# Reading a nanobody interface on PqqD, mutation by mutation

A tryptophan on a β-strand offers a broad aromatic face at one edge of this binding site. Beside it lie helices carrying a mix of greasy and charged side chains. The site belongs to coenzyme PQQ synthesis protein D (PqqD) from Pseudomonadota, and the binder is a nanobody of 122 residues. Every structure and outcome here comes from computation, and no affinity has been measured.

Target sequence: MPSRVARRTRRVTAHHRRTQKGRHAMMPMPADAGPSARPRLSQLFRLHWEPGERVYVLRYPQGMVKLNPSAGEILSRCDGTRELDEIIDELEALFGASGLAPDVYRFIDHARQRGWLD

Starting nanobody: QVQLVETGGGLVQAGGSLRLSCAASGNTIGLYDMGWYRQAPGKQRELVAAIYHRGITDYADSVQGRFTISRDNAKNAVYLQMNSLTPEDTAVYFCNARKLSFNPEEKGPNYWGQGTQVTVSS

Predicted structure:
Amino acid sequence: MPSRVARRTRRVTAHHRRTQKGRHAMMPMPADAGPSARPRLSQLFRLHWEPGERVYVLRYPQGMVKLNPSAGEILSRCDGTRELDEIIDELEALFGASGLAPDVYRFIDHARQRGWLD
Amino acid sequence: QVQLVETGGGLVQAGGSLRLSCAASGNTIGLYDMGWYRQAPGKQRELVAAIYHRGITDYADSVQGRFTISRDNAKNAVYLQMNSLTPEDTAVYFCNARKLSFNPEEKGPNYWGQGTQVTVSS
């Protein structure tokens, strides 16, 4: 089964929506967030809820990573359909809190460095 | 930081019920996993019940079916309803809050209340 992948370069053009809302650039965006303004979990990983241990786990061919609760909630929203602002809004509603943007940005940067996100 | 104050402890006869309350201040409990622990004299502190941000609960086997943890984010409080109490439930009960961490490699810090005594007489 030949899989000739014709690579298409994805353009990142939706980044300016935040400036129209203003006042959320407290820290730099992760270095070169360019491949997607809508974070997407890499196809190498599967996010799964483990009922027996009551944690989210991130599974991949060689193993798994147990996630703390906030990491699980962020990654469950990284399906390629949400911009970062939308993810932040959903988390703030979920936790009944405000000011989570810096935390989410740091998480996204960490996740990309780990190869969890495309 | 969150500060936690427990109330509702006391003396109760076996078979009776108590409701513990944990009032939180200084931060919203929405950013915390909440729980109740207990410590009887000469024993280690043990988990009794936990409630997580999605409303998922966890109970020690010894209290399953008799105790119910709940949270009220609007009142910034957590409760433990304790039914069918036995002398084995006698302990100091502590409210606990573990702050959610947005660093996947870390657990957030724990915060504890001062404890409230529950004494179950036969």
């Amino acid at each position: 089964m030949p899989s000739r992948v014709a690579r298409r370069t994805r353009r990142v053009t939706a980044h300016h929506r935040r400036t129209q809302k203003g006042r959320h650039a407290m820290m730099p965006m992760p270095a070169d967030a360019g491949p997607s303004a809508r974070p997407r979990l890499s196809q190498l990983f599967r996010l799964h809820w483990e009922p027996g241990e009551r944690v989210y786990v991130l599974r991949y061919p060689q193993g798994m990573v147990k996630l703390n609760p906030s990491a699980g909630e962020i990654l469950s929203r990284c399906d390629g359909t949400r911009e970062l602002d939308e993810i932040i809004d959903e988390l703030e509603a979920l936790f009944g809190a405000s000011g989570l943007a810096p935390d989410v940005y740091r998480f996204i940067d960490h996740a990309r460095q780990r190869g969890w996100l495309d | 930081q969150v500060q936690l104050v427990e109330t509702g402890g006391g003396l109760v006869q076996a078979g009776g019920s108590l409701r513990l309350s944990c009032a939180a201040s200084g931060n919203t409990i929405g950013l915390y996993d909440m729980g109740w622990y207990r410590q009887a004299p000469g024993k280690q502190r043990e988990l009794v019940a936990a409630i997580y941000h999605r409303g998922i609960t966890d109970y020690a086997d010894s209290v399953q079916g008799r105790f119910t943890i709940s949270r009220d984010n609007a009142k910034n409080a957590v409760y433990l309803q304790m039914n069918s109490l036995t002398p084995e439930d006698t302990a100091v009960y502590f409210c606990n809050a573990r702050k959610l961490s947005f660093n996947p490699e870390e657990k957030g810090p724990n915060y504890w209340g001062q404890g409230t005594q529950v004494t179950v007489s036969s």

Residues are numbered sequentially along each chain, without an antibody numbering scheme. Mutations are always in the binder, and target residues are marked as such. A script chooses the mutations, and each mutant is built from and compared with the incumbent, the best design so far.

At the start, L31 in the binder's CDR1 loop rests against target F95 and A97. CDR2 meets target W49 and forms salt bridges with target E73 and R54. CDR3 hydrogen-bonds through its backbone to target N68 and S70, with F102 and P104 lying against largely hydrophobic surfaces.

## Mutant 1: H53->V and G108->P

Q: What happens with H53->V in CDR2 and G108->P in CDR3?

A: Predicted binding is sharply reduced, and no reliable complex emerges. H53 lies against target P69, E73, L94 and F95 and hydrogen-bonds to target E73, which a valine side chain cannot do. G108 has no lasting target contact, but proline could restrict the loop's shape. Either mutation may be responsible.

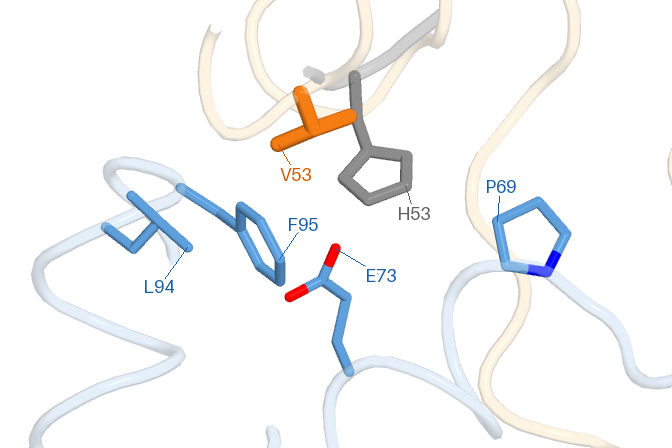
H53->V beside target P69, E73, L94 and F95, with the old side chain gray, the new one orange and the target's residues blue. Throughout, dashed lines are the polar contacts of just the one model drawn; the description keeps to bonds found in a majority of the models.

## Mutant 2: I56->F and N103->D

Q: How does I56->F in CDR2 fare together with N103->D in CDR3?

A: Predicted binding is improved. I56 touches target W49, and F56 keeps that contact while also reaching target R54. A flat ring plausibly suits both the indole and the arginine. D103 retains the backbone hydrogen bond to target N68. Elsewhere, H53 leaves target L94, and D58 lies less snugly against target R54, though their salt bridge survives. The gain belongs to the pair, and both mutations enter the incumbent.

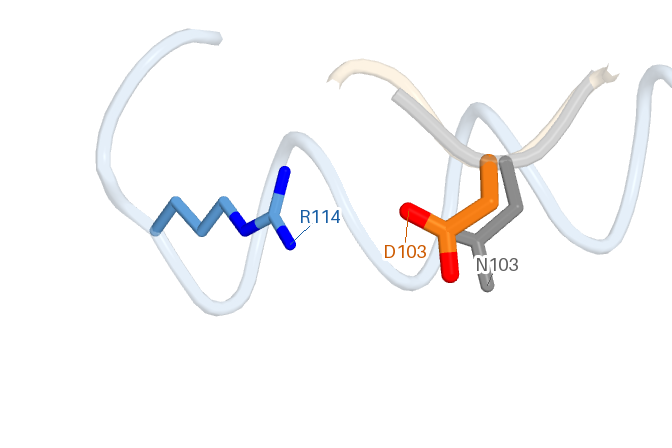
N103->D, shown with target R114.

## Mutant 3: T28->S, G30->F and S101->P

Q: What follows from T28->S and G30->F in CDR1, plus S101->P in CDR3?

A: The mutant's predicted binding is greatly reduced, with no trustworthy pose to inspect. In the incumbent, T28 touches target A97, G30 grazes target F95, and the S101 backbone bonds to target N68 and S70. Proline lacks a backbone NH and could disturb that bonding, while phenylalanine may crowd the space around G30. The causes cannot be separated.

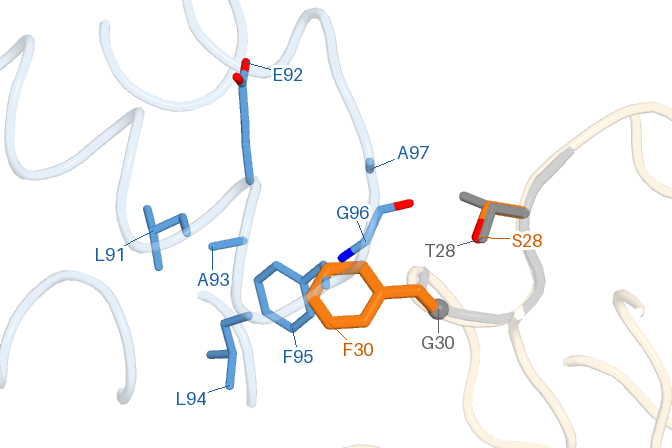
G30->F and T28->S overlaid on the incumbent's pose, beside the target stretch from L91 to A97.

## Mutant 4: R54->E, F56->L and D58->Y

Q: How does CDR2 respond to R54->E, F56->L and D58->Y?

A: Predicted binding is strongly reduced, and the binder's placement becomes uncertain. Binder R54 normally pairs with target E73 and hydrogen-bonds to target Y56, so glutamate would bring like charges together. Tyrosine cannot replace the salt bridge from D58 to target R54, and leucine removes the ring beside target W49. Any of these could contribute.

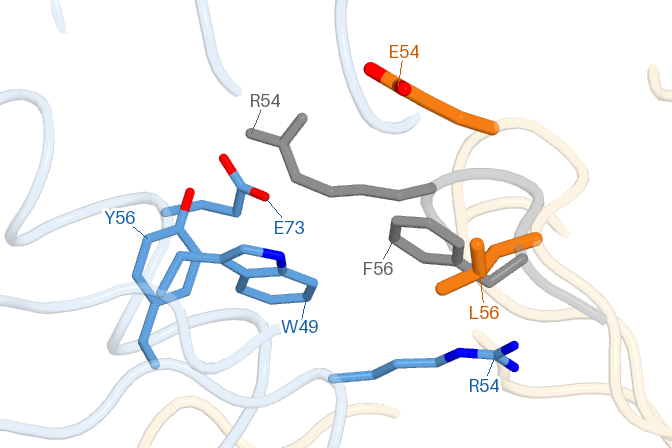
F56->L and R54->E overlaid on the incumbent's pose, near target W49, R54, Y56 and E73.

## Mutant 5: E106->N

Q: What does E106->N do alone in CDR3?

A: It leaves predicted binding reduced. Both residues make the same backbone hydrogen bond to target N68, so the contacts do not explain the loss. The glutamate's charge or length may matter indirectly, and E106 stays.

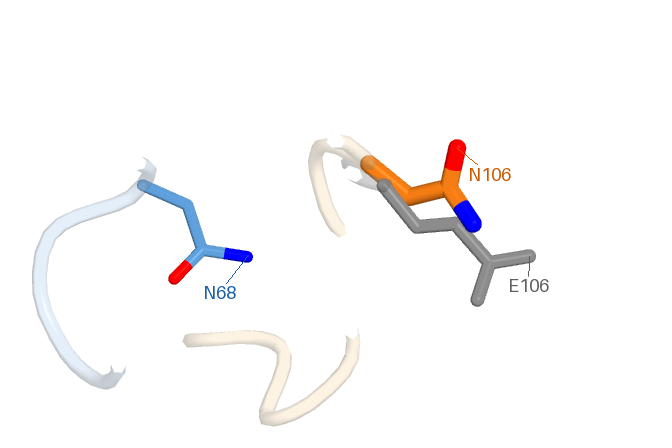
E106->N beside target N68.

## Mutant 6: H53->W

Q: What is the effect of H53->W in CDR2?

A: With this one mutation, predicted binding is improved. Tryptophan keeps the histidine's contacts with target P69, E73 and F95, including the hydrogen bond to target E73, and extends to target W49 and Y56. The likely advantage is that indole covers more surface while still offering an NH to the carboxylate. W53 joins the incumbent.

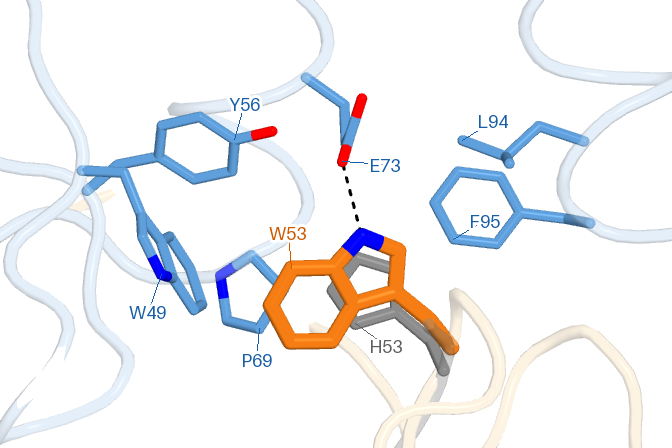
H53->W among target W49, Y56, P69, E73, L94 and F95.

## Mutant 7: W53->V and E105->Y

Q: Where do W53->V in CDR2 and E105->Y in CDR3 lead?

A: To heavily reduced predicted binding. V53 touches only target F95, giving up the tryptophan's other neighbours and its bond to target E73. Y105 trades a salt bridge with target R114 for a hydrogen bond and lies against target R114 and W116. The binder also shifts, pulling T28 away from target G96 and A97. The shrunken contact at position 53 is a likely cause, although it is not isolated here.

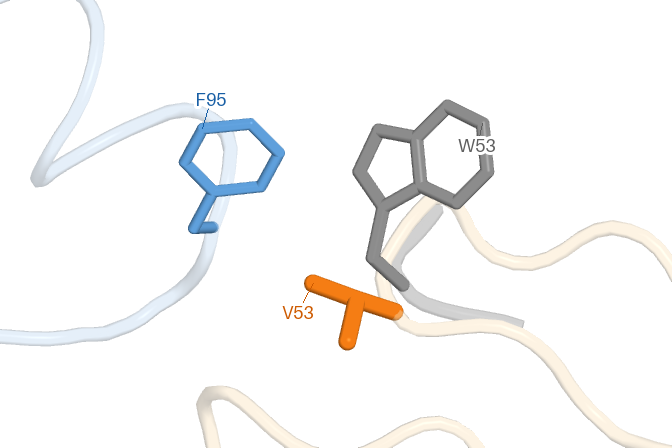
W53->V near target F95, with the previous binder superimposed on the mutant's pose.

## Mutant 8: G30->R, D58->F and F102->Y

Q: What comes of G30->R, D58->F and F102->Y, one in each CDR?

A: Predicted binding is severely reduced, and the complex cannot be modelled with confidence. Arginine adds bulk and charge near target F95, and F58 cannot form a salt bridge with target R54. Tyrosine adds a hydroxyl to a ring that sits against target S70, I74, L100 and D103. This mutant alone cannot apportion the loss.

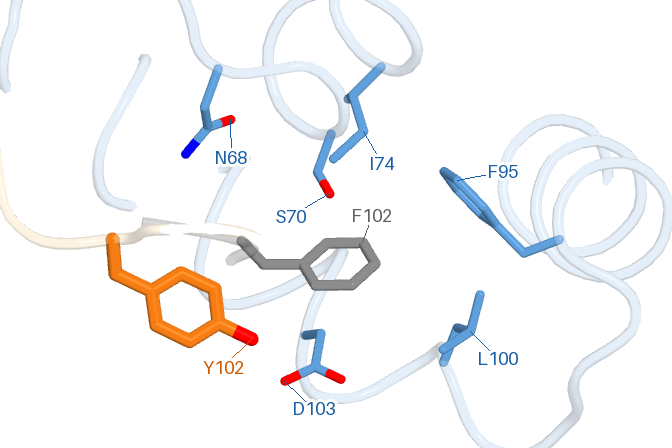
F102->Y overlaid on the incumbent's pose, among target N68, S70, I74, F95, L100 and D103.

## Mutant 9: S101->Y

Q: How does the interface take S101->Y in CDR3?

A: Predicted binding is reduced by a wide margin. The backbone hydrogen bonds to target N68 and S70 remain, but binder L31 loses its contact with target F95. The large ring may disturb how the loops sit together, though the contacts explain little of so large a drop.

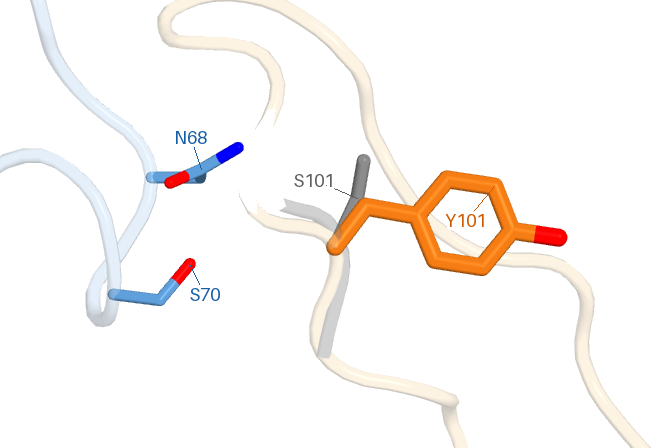
S101->Y beside target N68 and S70.

## Mutant 10: Y52->H

Q: What changes with Y52->H in CDR2?

A: Predicted binding ends up much reduced. Y52 only brushes target R54, and H52 only brushes target P69, so the larger changes are in other residues. W53 loses its hydrogen bond to target E73, and T28 leaves target A97. New contacts from L31 to target L100 and from W53 to target L94 evidently do not compensate. Position 52 may act by holding its neighbour in place.

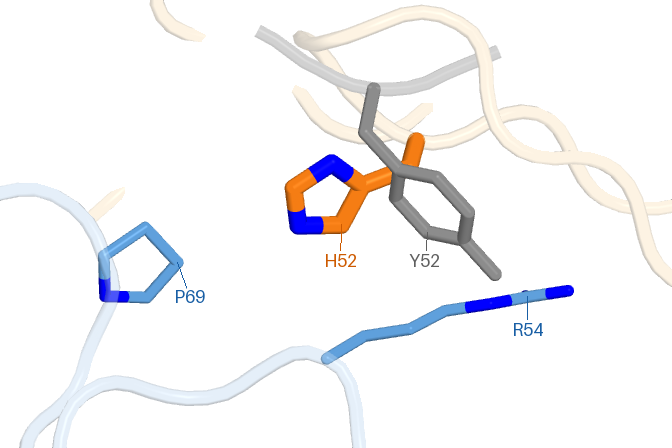
Y52->H, shown with target R54 and P69.

## Mutant 11: F56->S and E105->D

Q: What results from F56->S in CDR2 with E105->D in CDR3?

A: Here predicted binding is steeply reduced. Serine gives up the phenylalanine's contact with target W49 and makes only a glancing one with target R54. D105 preserves the salt bridge to target R114. The missing ring is therefore the more visible suspect, but the shorter acid could also contribute.

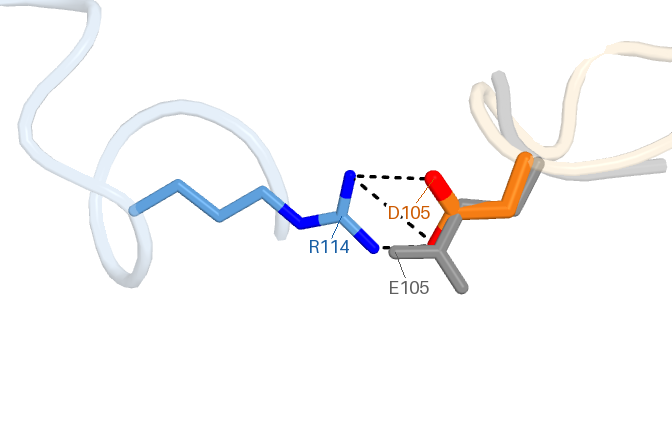
E105->D beside target R114.

## Mutant 12: T57->I, E105->Q and N110->D

Q: How does T57->I in CDR2 combine with E105->Q and N110->D in CDR3?

A: Together they give improved predicted binding. Position 57 loses a backbone hydrogen bond to target R54 and now just skims it. Q105 gives up the salt bridge to target R114 and settles against target V65, where a neutral side chain may be more comfortable. Position 110 has no persistent target contact before or after. The contacts do not clearly account for the gain, but they show that this salt bridge can be spared in this combination. All three mutations are carried forward.

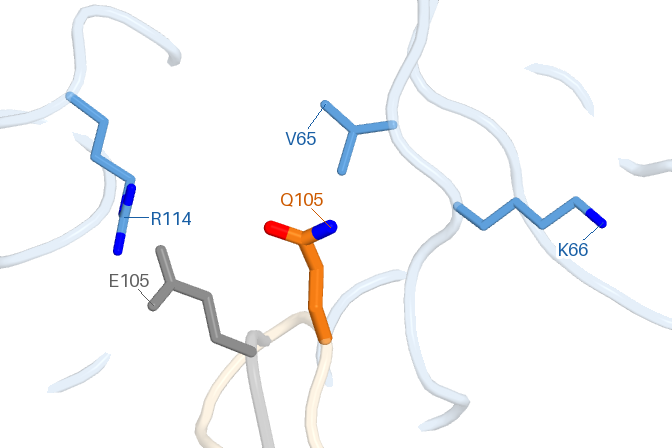
E105->Q near target V65, K66 and R114.

## Mutant 13: G30->Y and P104->W

Q: What happens when G30->Y in CDR1 accompanies P104->W in CDR3?

A: Predicted binding is drastically reduced. W104 keeps the proline's main-chain bond to target N68 and its contacts with target F107 and W116, and adds target R114. Position 30 swaps light contact with target F95 and G96 for light contact with target A97. The binder moves, however, separating L31 from target A97 and Q105 from target V65. One or both large rings may fit only by displacing it.

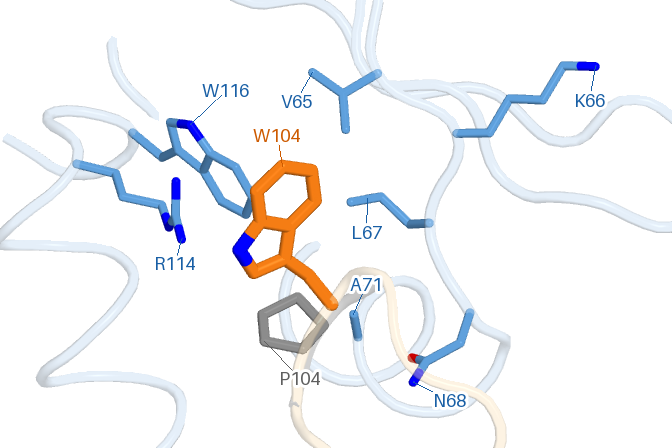
P104->W among target V65, K66, L67, N68, A71, R114 and W116, with the previous binder superimposed on the mutant's pose.

## Mutant 14: L31->Y and Y52->F

Q: What do L31->Y in CDR1 and Y52->F in CDR2 do together?

A: Predicted binding is essentially unchanged. Y31 keeps the leucine's contacts with target A97 and L100 and adds a hydrogen bond to the backbone of target S98. F52 loses the faint touch on target R54. Given the result with histidine, position 52 may need a six-membered ring more than a hydroxyl, though the two mutations could be offsetting each other. Neither is kept.

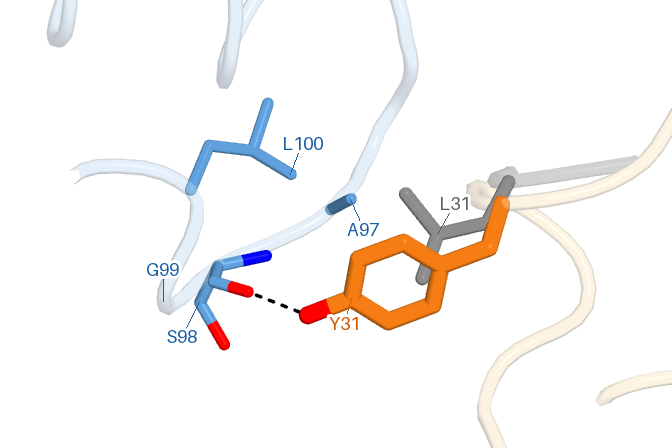
L31->Y beside target A97, S98, G99 and L100.

## Mutant 15: G30->V, F56->Y and P104->I

Q: How do G30->V, F56->Y and P104->I fare across the three CDRs?

A: Predicted binding is substantially reduced, and no dependable pose is found. Valine may be awkward where glycine skirts target F95 and G96. Tyrosine adds a hydroxyl near target W49 and R54, and isoleucine removes the proline's constraint beside target F107 and W116. Which matters most is unresolved.

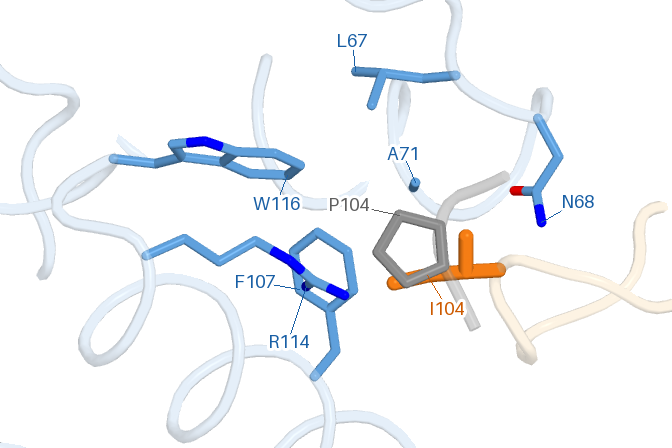
P104->I near target L67, N68, A71, F107, R114 and W116.

## Mutant 16: Y52->N, W53->V and F56->I

Q: What becomes of CDR2 with Y52->N, W53->V and F56->I?

A: Its predicted binding is sharply reduced, and the docking becomes unreliable. Three aromatic rings go at once, including both that meet target W49, along with the donor that W53 offers target E73. Isoleucine is compatible with a bound pose in the starting design, which casts more suspicion on positions 52 and 53.

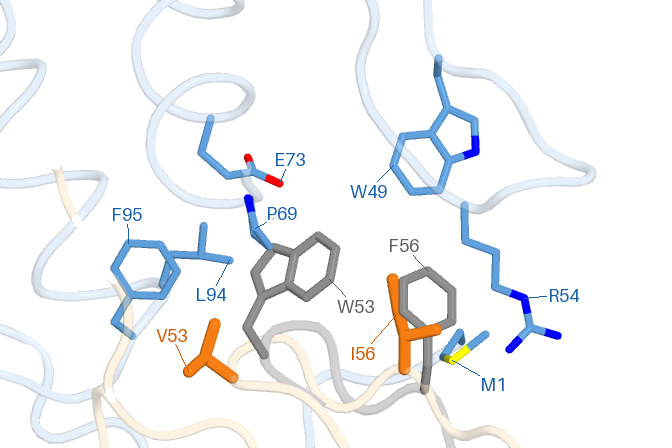
W53->V and F56->I, shown with target M1, W49, R54, P69, E73, L94 and F95.

## Mutant 17: F102->Y

Q: What does F102->Y do by itself in CDR3?

A: This mutation alone leaves predicted binding greatly reduced, without a credible pose. F102 nestles against target S70, I74, L100 and D103, and the only addition is a hydroxyl. The pocket probably lacks either room for it or a well-placed bonding partner. The same mutation could be enough to explain mutant 8.

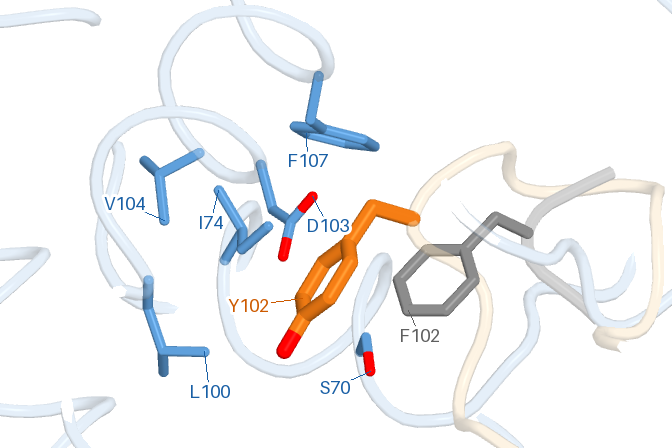
F102->Y among target S70, I74, L100, D103, V104 and F107.

## Mutant 18: G30->H, D58->T and L100->Y

Q: What follows from G30->H, D58->T and L100->Y?

A: Predicted binding is heavily reduced, and the binder finds no convincing position. Histidine adds bulk to CDR1 near target F95 and G96, while threonine removes the CDR2 charge that pairs with target R54. In CDR3, binder L100 lies against target P69 and F95, where tyrosine may be too large. None of these is tested separately.

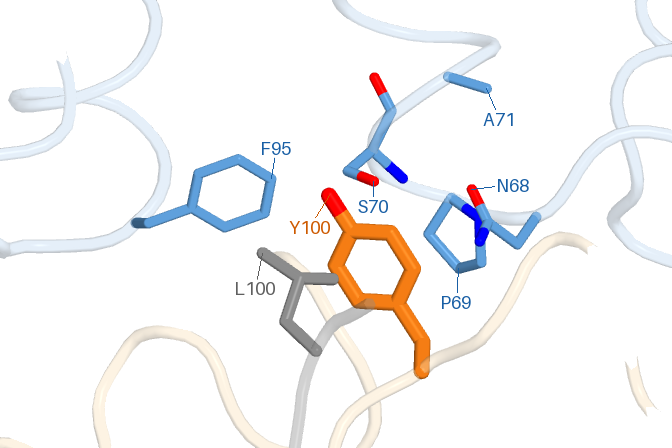
L100->Y overlaid on the incumbent's pose, near target N68, P69, S70, A71 and F95.

## Mutant 19: R54->K and F56->T

Q: How does R54->K play out alongside F56->T in CDR2?

A: Predicted binding is strongly reduced. Lysine keeps the salt bridge to target E73, leaves target L94 and the like charge of target R77, and reaches target W49 and Y56. W53 also gains contact with target Y56. T56, however, loses target W49 and hardly reaches target R54. The lost ring is a plausible cause, as in mutant 11, but lysine may share responsibility.

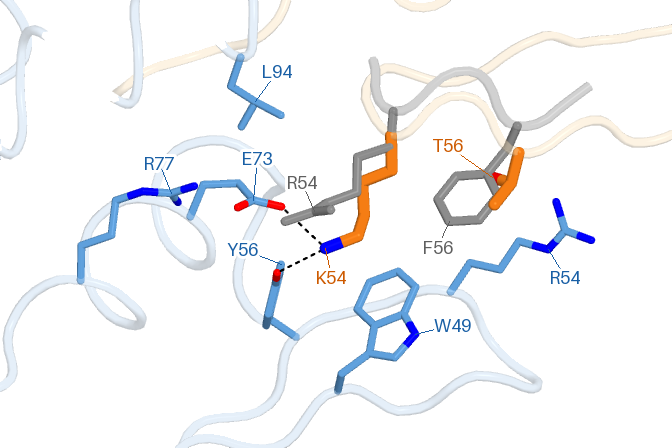
R54->K and F56->T among target W49, R54, Y56, E73, R77 and L94.

## The resulting design

The overall best is mutant 12, whose predicted binding is greatly improved over the start and whose interface is modelled with confidence. It carries H53->W, I56->F, T57->I, N103->D, E105->Q and N110->D.

Final nanobody: QVQLVETGGGLVQAGGSLRLSCAASGNTIGLYDMGWYRQAPGKQRELVAAIYWRGFIDYADSVQGRFTISRDNAKNAVYLQMNSLTPEDTAVYFCNARKLSFDPQEKGPDYWGQGTQVTVSS

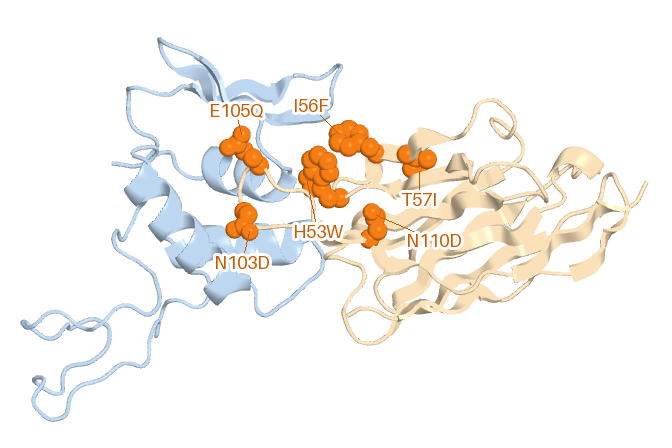
The whole final complex, with the target pale blue, the binder pale orange and the side chains that differ from the start as orange spheres.

## What this target wants from a binder

In CDR2, the predictions favor tryptophan at position 53, covering target W49, P69 and F95 while hydrogen-bonding to target E73. This is the only gain traced to a single mutation. They also favor phenylalanine at 56 against target W49 and R54, a positive residue at 54 facing target E73, and an acid at 58 facing target R54, although that evidence comes from combined mutations. Position 52 appears to want tyrosine or perhaps phenylalanine.

In CDR3, they favor a backbone that can bond to target N68 and S70, with small S101, an unsubstituted ring at F102 and glutamate at 106. Binder L100 and P104 supply compact hydrophobic contacts, and neutral Q105 is accepted beside target V65. In CDR1, T28 and L31 meet target A97, and position 31 seems to have room for tyrosine.

The clearest mutations to avoid are Y52->H, S101->Y, F102->Y and, less severely, E106->N, each of which reduces predicted binding alone. Every mutant that replaces G30 or D58, or puts valine at 53, also does much worse, though always in company with other mutations. The predictions favor added bulk where it extends existing contacts and preserves the nearby hydrogen bonds and the binder's pose.